Scientist: The target is 5-carboxymethyl-2-hydroxymuconate isomerase from Alcaligenaceae: MPVIKAFVSSPLLADAPLAALGAATERACVDLLGAQAAQVQMVVVAAHAVPRGCPVYLEVQFRRNERRGAEVVARFMDVMEGALDACFGAVPRIRCFSEDQDFLHARN

The starting binder is a nanobody, numbered sequentially and not by an antibody scheme: QLQLVESGGGLVQAGGSLRLSCTASGSAIIMGWFRQGPGKEREFVAYILIRGGSTYYADSVKGRFTISRDNAKNTLYLQMNSLKSEDTAVYYCAAFSISSAKFSVWGKGTRVTVSS

In silico complex, binder last:
């Protein structure tokens, strides 16, 4: 179950195509990470104090497995960079946390 | 509406070098090169994120090919070094469509022939 949080400088959210971003994110999680579409959740958070020079920050957490090796995660980050750039017009900072199965507890 | 035009293909001896160019008529976020050898399916060669600069290469070309872009000229390049006969193919420039999550805009291709 990938958890996707995008922290975006508030001015960039005006007229941003968030539905298209959500669809692209879901497809990347399904196609690259092998996630079930129903378990993909993305939230976009308006931020007032984003890092200098990087008004978009993406944080992703998912369980580690054989399909989600370093090369697959790199390809996932490439697609997500493209999607966020298309949506907000800025190259994002991206951090992916691949968690051991025992360290990610979930309900629902 | 986005149009991609390749150039720079030709005949080159094995071990030689060649630089392909692709001019884009508009903006793209991720661009890449694919190739189709005689009797083969089209295969991935490399892509680049236009603004961030991250690159990715097929294993068969790593260390020999370099993808780059001149954003001022809206032009994508493929520098091909240490060419082998198996690199003989029609090379296609392509642009990634975020909405379809695949490369969906294609140039007409430029032929590269590597002779022994």
């Amino acid at each position: 179950m990938p958890v996707i949080k995008a922290f975006v400088s508030s001015p960039l959210l005006a007229d941003a195509p968030l539905a298209a971003l959500g669809a692209a994110t879901e497809r990347a999680c399904v196609d690259l990470l092998g996630a079930q579409a129903a378990q993909v959740q993305m939230v976009v958070v308006a931020a007032h104090a984003v890092p200098r020079g990087c008004p978009v920050y993406l944080e992703v957490q998912f369980r580690r497995n054989e399909r989600r090796g370093a090369e697959v995660v790199a390809r996932f980050m490439d697609v997500m960079e493209g999607a966020l750039d298309a949506c907000f017009g800025a190259v994002p900072r991206i951090r992916c946390f691949s968690e051991d199965q025992d360290f990610l507890h979930a309900r629902n | 509406q986005l149009q991609l035009v390749e150039s720079g293909g030709g005949l080159v001896q094995a071990g030689g070098s060649l630089r392909l160019s692709c001019t884009a008529s508009g903006s793209a976020i991720i661009m890449g090169w694919f190739r189709q050898g005689p009797g083969k399916e089209r295969e991935f060669v490399a892509y680049i994120l236009i603004r961030g600069g991250s690159t990715y290469y097929a294993d068969s070309v790593k260390g020999r090919f370099t993808i780059s872009r001149d954003n001022a000229k809206n032009t994508l390049y493929l520098q091909m070094n240490s060419l082998k006969s198996e690199d003989t193919a029609v090379y296609y420039c392509a642009a990634f469509s975020i909405s379809s999550a695949k490369f969906s805009v294609w140039g007409k291709g430029t032929r590269v022939t590597v002779s022994s």

Every structure and effect we discuss is predicted, and none is measured.

Would you expect the binder mutation G52->E to destabilise the complex?

Colleague: Yes, the complex is likely to be much less stable. The glycine only grazes target E81 and V91, and with glutamate the binder has no reliable placement. A negative charge beside E81 may be repelled, or the longer side chain may not fit. The starting design remains our template.

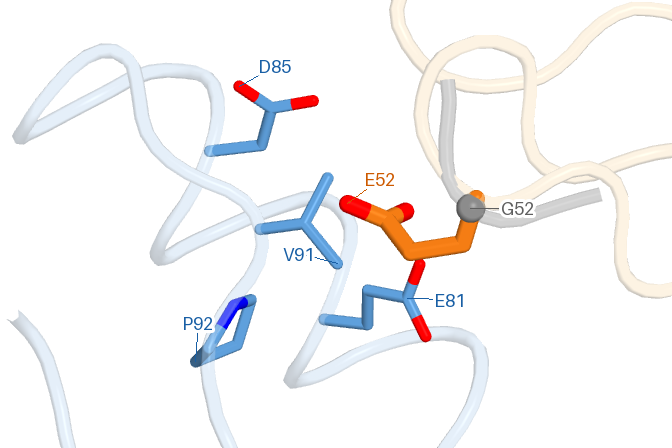
Binder G52->E is overlaid on the template's pose, with the old residue in gray, the new one in orange and target E81, D85, V91 and P92 in blue. In every panel, a dashed line is a polar contact in that particular model; some don't hold up in repeat predictions, and the text doesn't count them.

Scientist: Does I98->Y improve binding to the target?

Colleague: No, it is predicted to make binding worse. Isoleucine rests against G82 and A83 in a target helix. Tyrosine keeps the A83 contact and makes a backbone hydrogen bond to target R27, but loses G82. Its flat ring may fit these small residues less well than a branched side chain does.

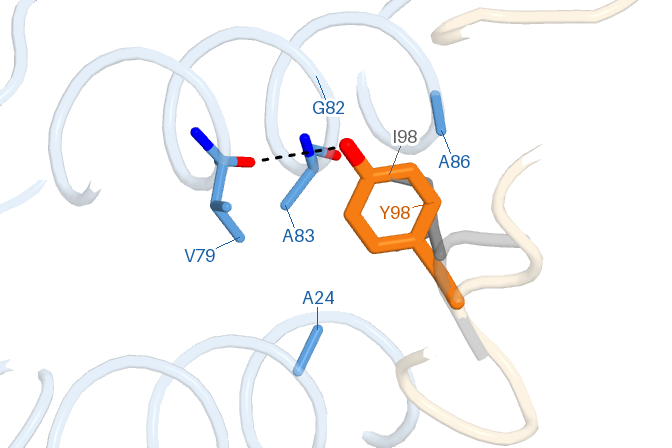
Binder I98->Y is shown with target A24, V79, G82, A83 and A86.

Scientist: How does I30->V affect the binder's affinity for the target?

Colleague: Predicted affinity falls sharply. I30 makes only marginal contact with target D78 and G82, yet removing a single methyl group leaves the candidate without a credible binding mode. Such light contacts don't explain so large a loss. The isoleucine might help shape its own binder loop.

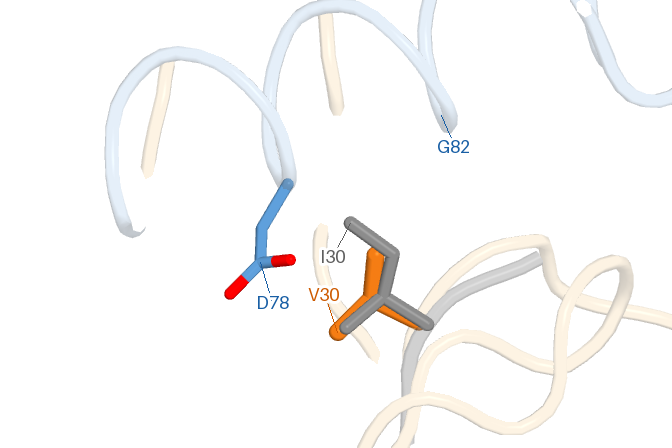
Binder I30->V is superimposed on the template's pose beside target D78 and G82.

Scientist: Would you expect I30->L to destabilise the complex?

Colleague: Yes, it is likely destabilised, though less than with valine. The faint contacts with target D78 and G82 give way to no consistent contact at all. Leucine is the same size as isoleucine but branches farther from the backbone, which suggests that shape matters here as well as volume.

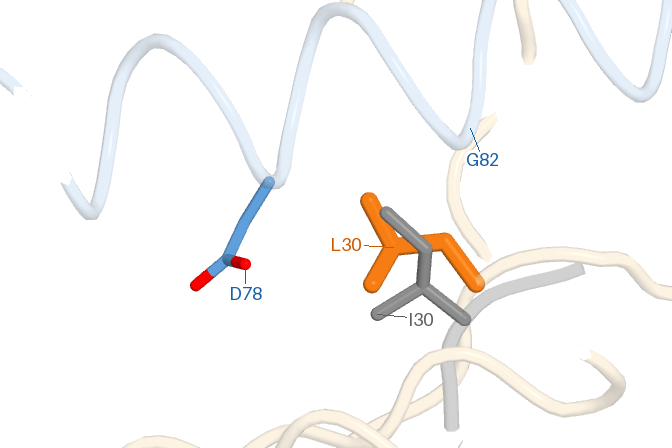
Binder I30->L appears next to target D78 and G82.

Scientist: Does A101->G improve binding?

Colleague: Yes, predicted binding improves, and this candidate becomes the template. Alanine lies against target R27, whereas glycine hardly touches it, and binder I98 gains a backbone hydrogen bond to that arginine. Removing the methyl group may give the loop the room or flexibility to bring its backbone closer.

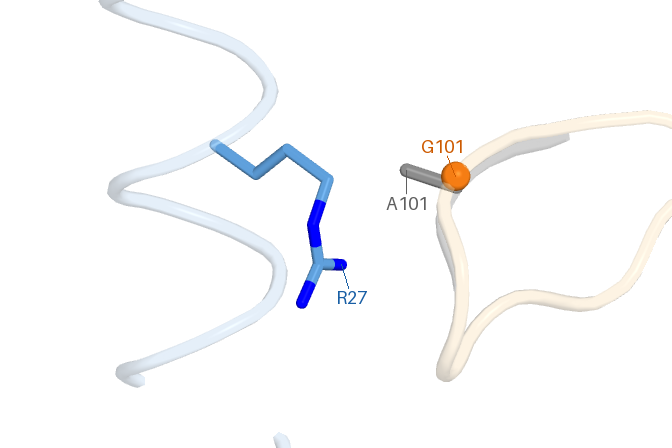
Binder A101->G is shown beside target R27.

Scientist: Evaluate the effect of I98->L on the affinity of this new template.

Colleague: Affinity is expected to decrease. Leucine keeps target A83 and reaches A20, A86 and C87, while binder I30 settles against target G82 and binder F96 against target V79. However, position 98 leaves G82, and both it and binder S99 lose their backbone hydrogen bonds to R27. The added packing apparently fails to make up for that.

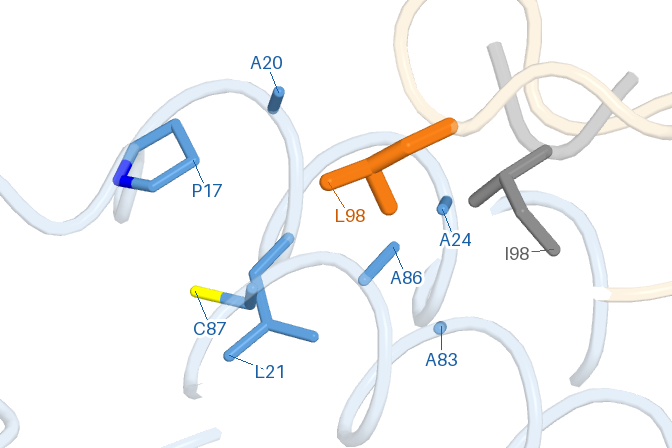
Binder I98->L is drawn among target residues including A20, A83, A86 and C87.

Scientist: Would G101->D destabilise the complex?

Colleague: Yes, the prediction is a severe loss of stability. Glycine just brushes target R27, so one might imagine aspartate forming a salt bridge there, but no dependable complex emerges. Since glycine also does better than alanine, I infer that this spot has little tolerance for a side chain, even one of complementary charge.

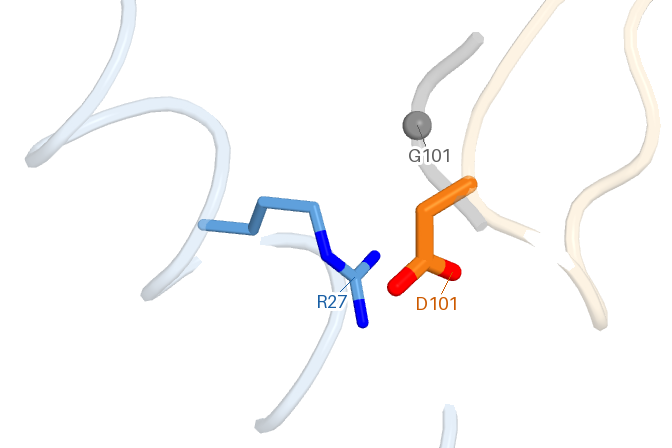
Binder G101->D is laid onto the template's pose near target R27.

Scientist: Does Y47->L improve binding to the target?

Colleague: No, modelled binding is far worse. The tyrosine both lies against target D78 and hydrogen-bonds to it, and with leucine the binder's position becomes uncertain. Leucine is shorter and has no hydroxyl to offer the carboxylate. Either the ring or the hydrogen bond could be the important loss, since this mutation removes both.

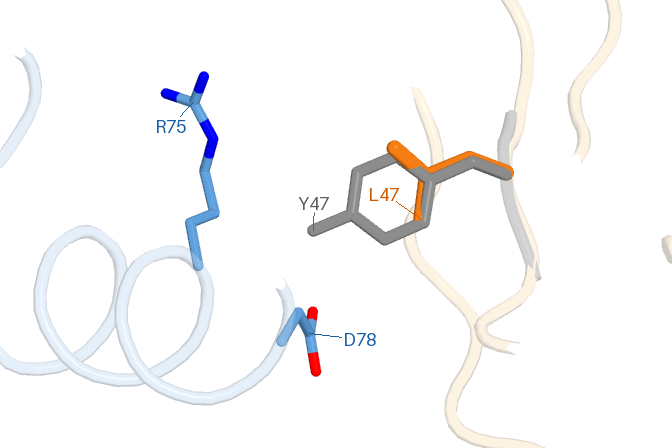
Binder Y47->L is overlaid on the template's pose with target R75 and D78.

Scientist: What does F96->W do to affinity?

Colleague: Predicted affinity increases, so W96 joins G101 in the template. Phenylalanine scarcely reaches target V79, while tryptophan lies against G82 and A83, whose small size probably lets a broad ring approach the helix. Binder I30 gains packing on G82, and binder I98 trades G82 for target A20 and A86. The backbone hydrogen bonds from binder I98 and S99 to R27 disappear, so they seem dispensable when the packing is good enough.

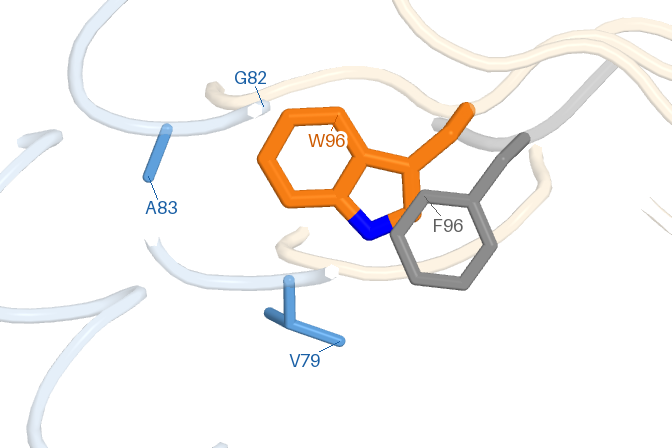
Binder F96->W is shown with target V79, G82 and A83.

Scientist: Would you expect S54->T to destabilise the complex?

Colleague: No, stability likely stays about the same, and the template keeps serine. Both residues only skim target D78 and E81, so the extra methyl group has little to engage. Elsewhere, binder Y47 gains a hydrogen bond to target R75, while target E71 loses both its packing with binder Y56 and its unfavorable closeness to binder D59. Those shifts may cancel out.

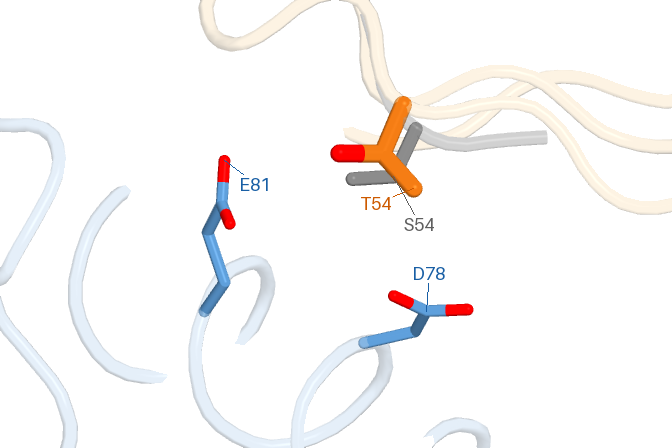
Binder S54->T appears alongside target D78 and E81.

Scientist: Does I98->W improve binding?

Colleague: No, binding is predicted to weaken. Isoleucine now occupies a nonpolar patch formed by target A20, L21, A83, A86 and C87. Tryptophan keeps all of these, adds target P17 and restores the backbone hydrogen bonds from binder positions 98 and 99 to R27. The contacts alone don't account for the decline, though fitting in the large ring may strain the loop.

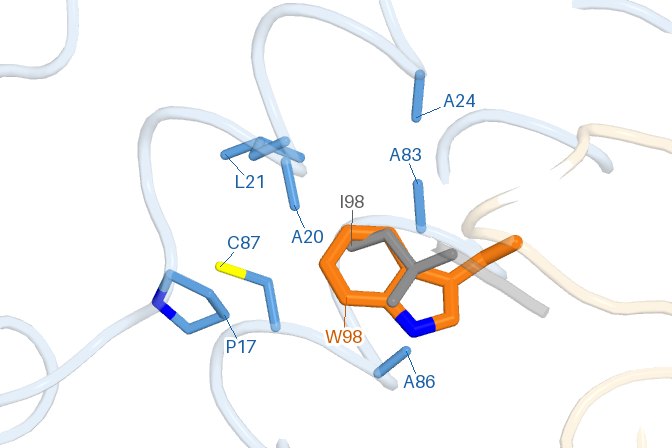
Binder I98->W is drawn with target P17, A20, L21, A24, A83, A86 and C87.

Scientist: Evaluate the effect of I29->A on affinity.

Colleague: Computed affinity increases, and A29 is carried into the template. Isoleucine covers target G82, D85 and A86, whereas alanine touches only G82. Meanwhile, binder W96 shifts its packing from G82 to target V79. The binder may sit a little better along the helix, but the contacts give no clear reason for the gain.

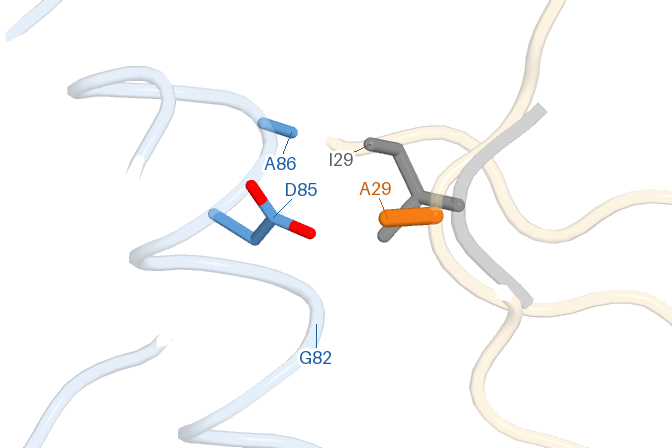
Binder I29->A is shown against target G82, D85 and A86.

Scientist: Would I30->S destabilise the complex?

Colleague: Yes, it is likely to be strongly destabilised. In this template I30 sits against target G82, and the serine candidate finds no convincing bound arrangement. A small polar side chain presumably cannot supply the same packing or loop support. Valine, leucine and serine all fall short of isoleucine here.

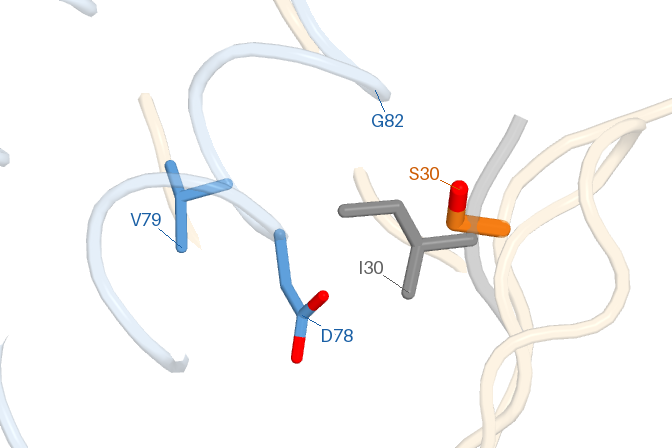
Binder I30->S is superimposed on the template's pose near target D78, V79 and G82.

Scientist: Does G52->S improve binding to the target?

Colleague: No, it's predicted to be roughly neutral, so glycine stays. Serine turns a glancing contact with target E81 into a hydrogen bond, but binder R51 loses its bond to the backbone of target G89. That looks like an even trade. It also suggests that glutamate's trouble here comes from charge or length, since a small neutral side chain is tolerated.

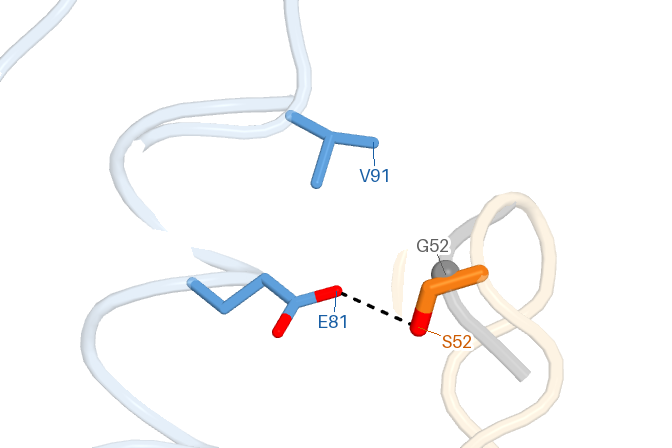
Binder G52->S appears with target E81 and V91.

Scientist: How does K102->R affect affinity?

Colleague: There is no discernible effect on predicted affinity, and the template retains lysine. K102 leans on target R27 despite their shared positive charge. Arginine loses that packing and still places a positive charge nearby, so any repulsion probably persists.

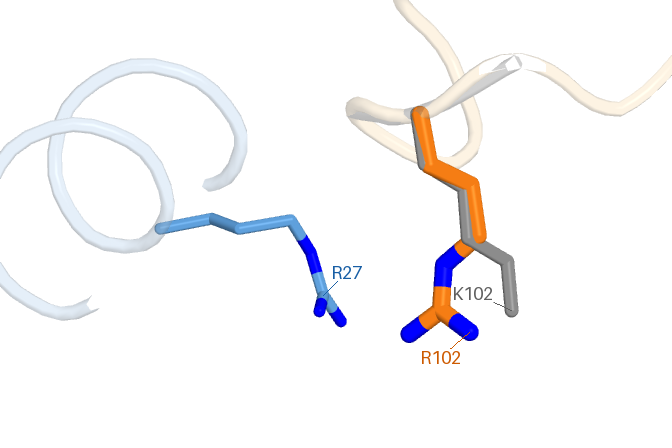
Binder K102->R is drawn next to target R27.

Scientist: Would you expect L49->V to destabilise the complex?

Colleague: No, the complex is likely about as stable as before. Leucine and valine both rest on target D78 and E81, so the shorter nonpolar side chain seems sufficient to cover this part of the helix. With no clear gain, L49 stays.

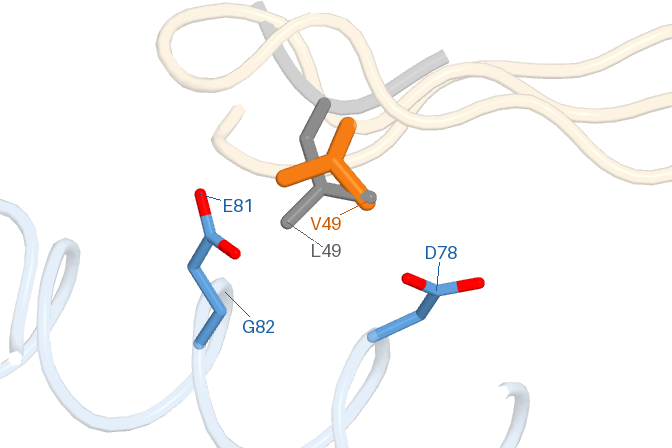
Binder L49->V is shown with target D78, E81 and G82.

Scientist: Does Y56->W improve binding?

Colleague: No, modelled binding is about the same, and tyrosine is kept. Y56 lies across target E71 and R75 and hydrogen-bonds to E71. Tryptophan preserves the packing without that bond, which suggests that the aromatic surface is the more useful feature.

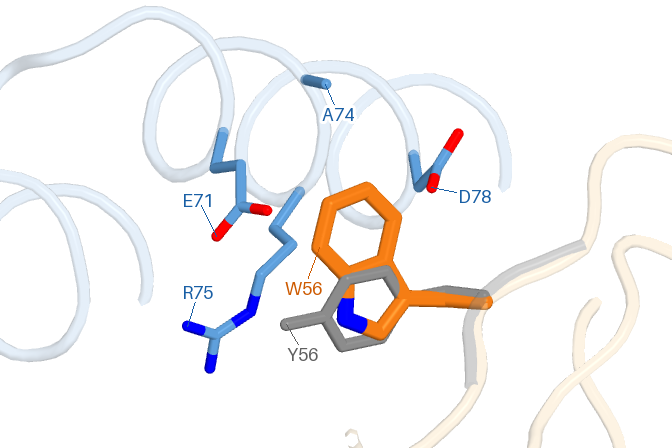
Binder Y56->W appears beside target E71, A74, R75 and D78.

Scientist: And what is the effect of Y56->E on affinity?

Colleague: Affinity is predicted to decrease. Glutamate gives up tyrosine's contacts with target E71 and R75 and forms no lasting ones of its own. A new hydrogen bond from binder S54 to target D78 is apparently not enough to compensate. R75 could offer a salt bridge in principle, but the nearby E71 and D78 may discourage another acid.

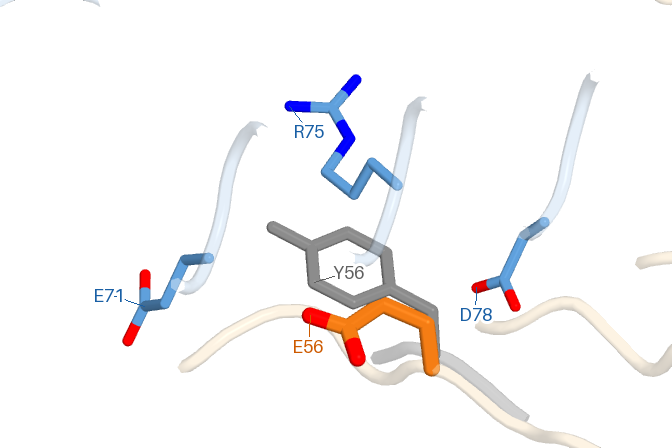
Binder Y56->E is drawn with target E71, R75 and D78.

Scientist: Would A29->Y destabilise the complex?

Colleague: No, stability is likely about the same, so alanine remains. Tyrosine keeps target G82 and extends to D85 and A86, the same residues that the original isoleucine covers. Because both a small and a large residue do well, alanine's advantage over isoleucine is unlikely to be size alone. Isoleucine's branching next to the backbone may be what suits this position poorly.

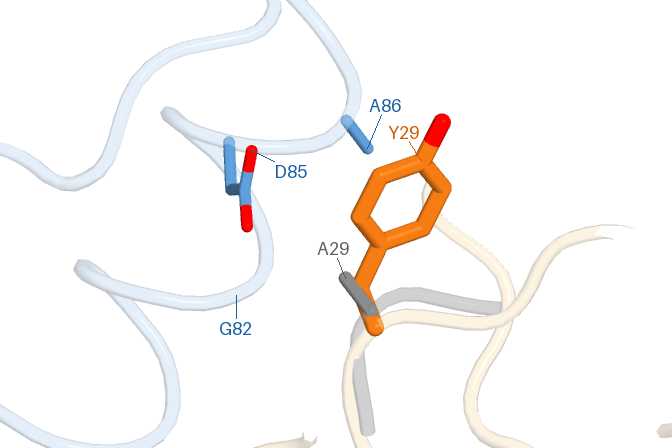
Binder A29->Y is shown near target G82, D85 and A86.

Scientist: Which design comes out best overall?

Colleague: It is the template carrying I29->A, F96->W and A101->G. It is predicted to bind far better than the starting nanobody, and its interface is modelled with confidence.

Its sequence is: QLQLVESGGGLVQAGGSLRLSCTASGSAAIMGWFRQGPGKEREFVAYILIRGGSTYYADSVKGRFTISRDNAKNTLYLQMNSLKSEDTAVYYCAAWSISSGKFSVWGKGTRVTVSS

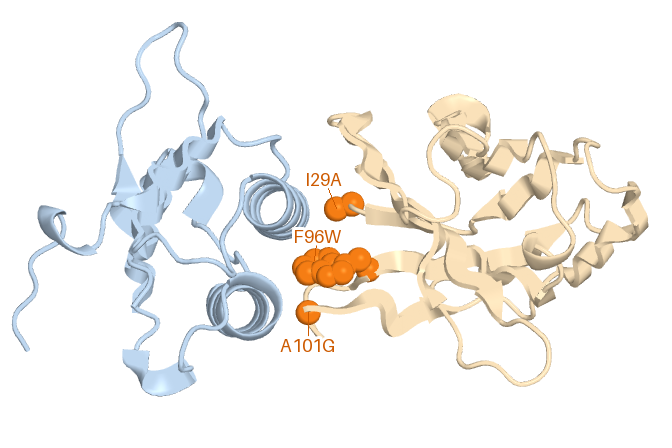
The whole final complex is shown with the target in pale blue, the binder in pale orange and the side chains that differ from the start as orange spheres.

Scientist: So what does this target want from a binder?

Colleague: The predictions favor well-shaped nonpolar packing on its helices. Tryptophan at binder position 96 covers target A24, V79 and A83 in the final design. Isoleucine at 98 fits target A20, L21, A83, A86 and C87, and isoleucine at 30 rests on target G82. Both isoleucines outperform every replacement tried. Glycine is preferred at binder 101, where it ends up with a backbone hydrogen bond to target R27, and either alanine or tyrosine serves at 29.

On the charged part of the site, the predictions favor tyrosine at binder 47, bonded to target D78, and an aromatic ring at 56 across target E71 and R75. Binder R51 forms a salt bridge with target D85 and a hydrogen bond to the backbone of target G89, although no mutation tests its importance. Binder positions 49, 54 and 102 accept conservative swaps, and 52 accepts glycine or serine.

They argue against acidic residues at binder 52, 56 and 101, even where a target arginine is close, and against exchanging Y47 for leucine or enlarging I98. Extra contacts alone do not reliably raise predicted affinity on this surface, where the shape of a side chain seems to matter more than how much it touches.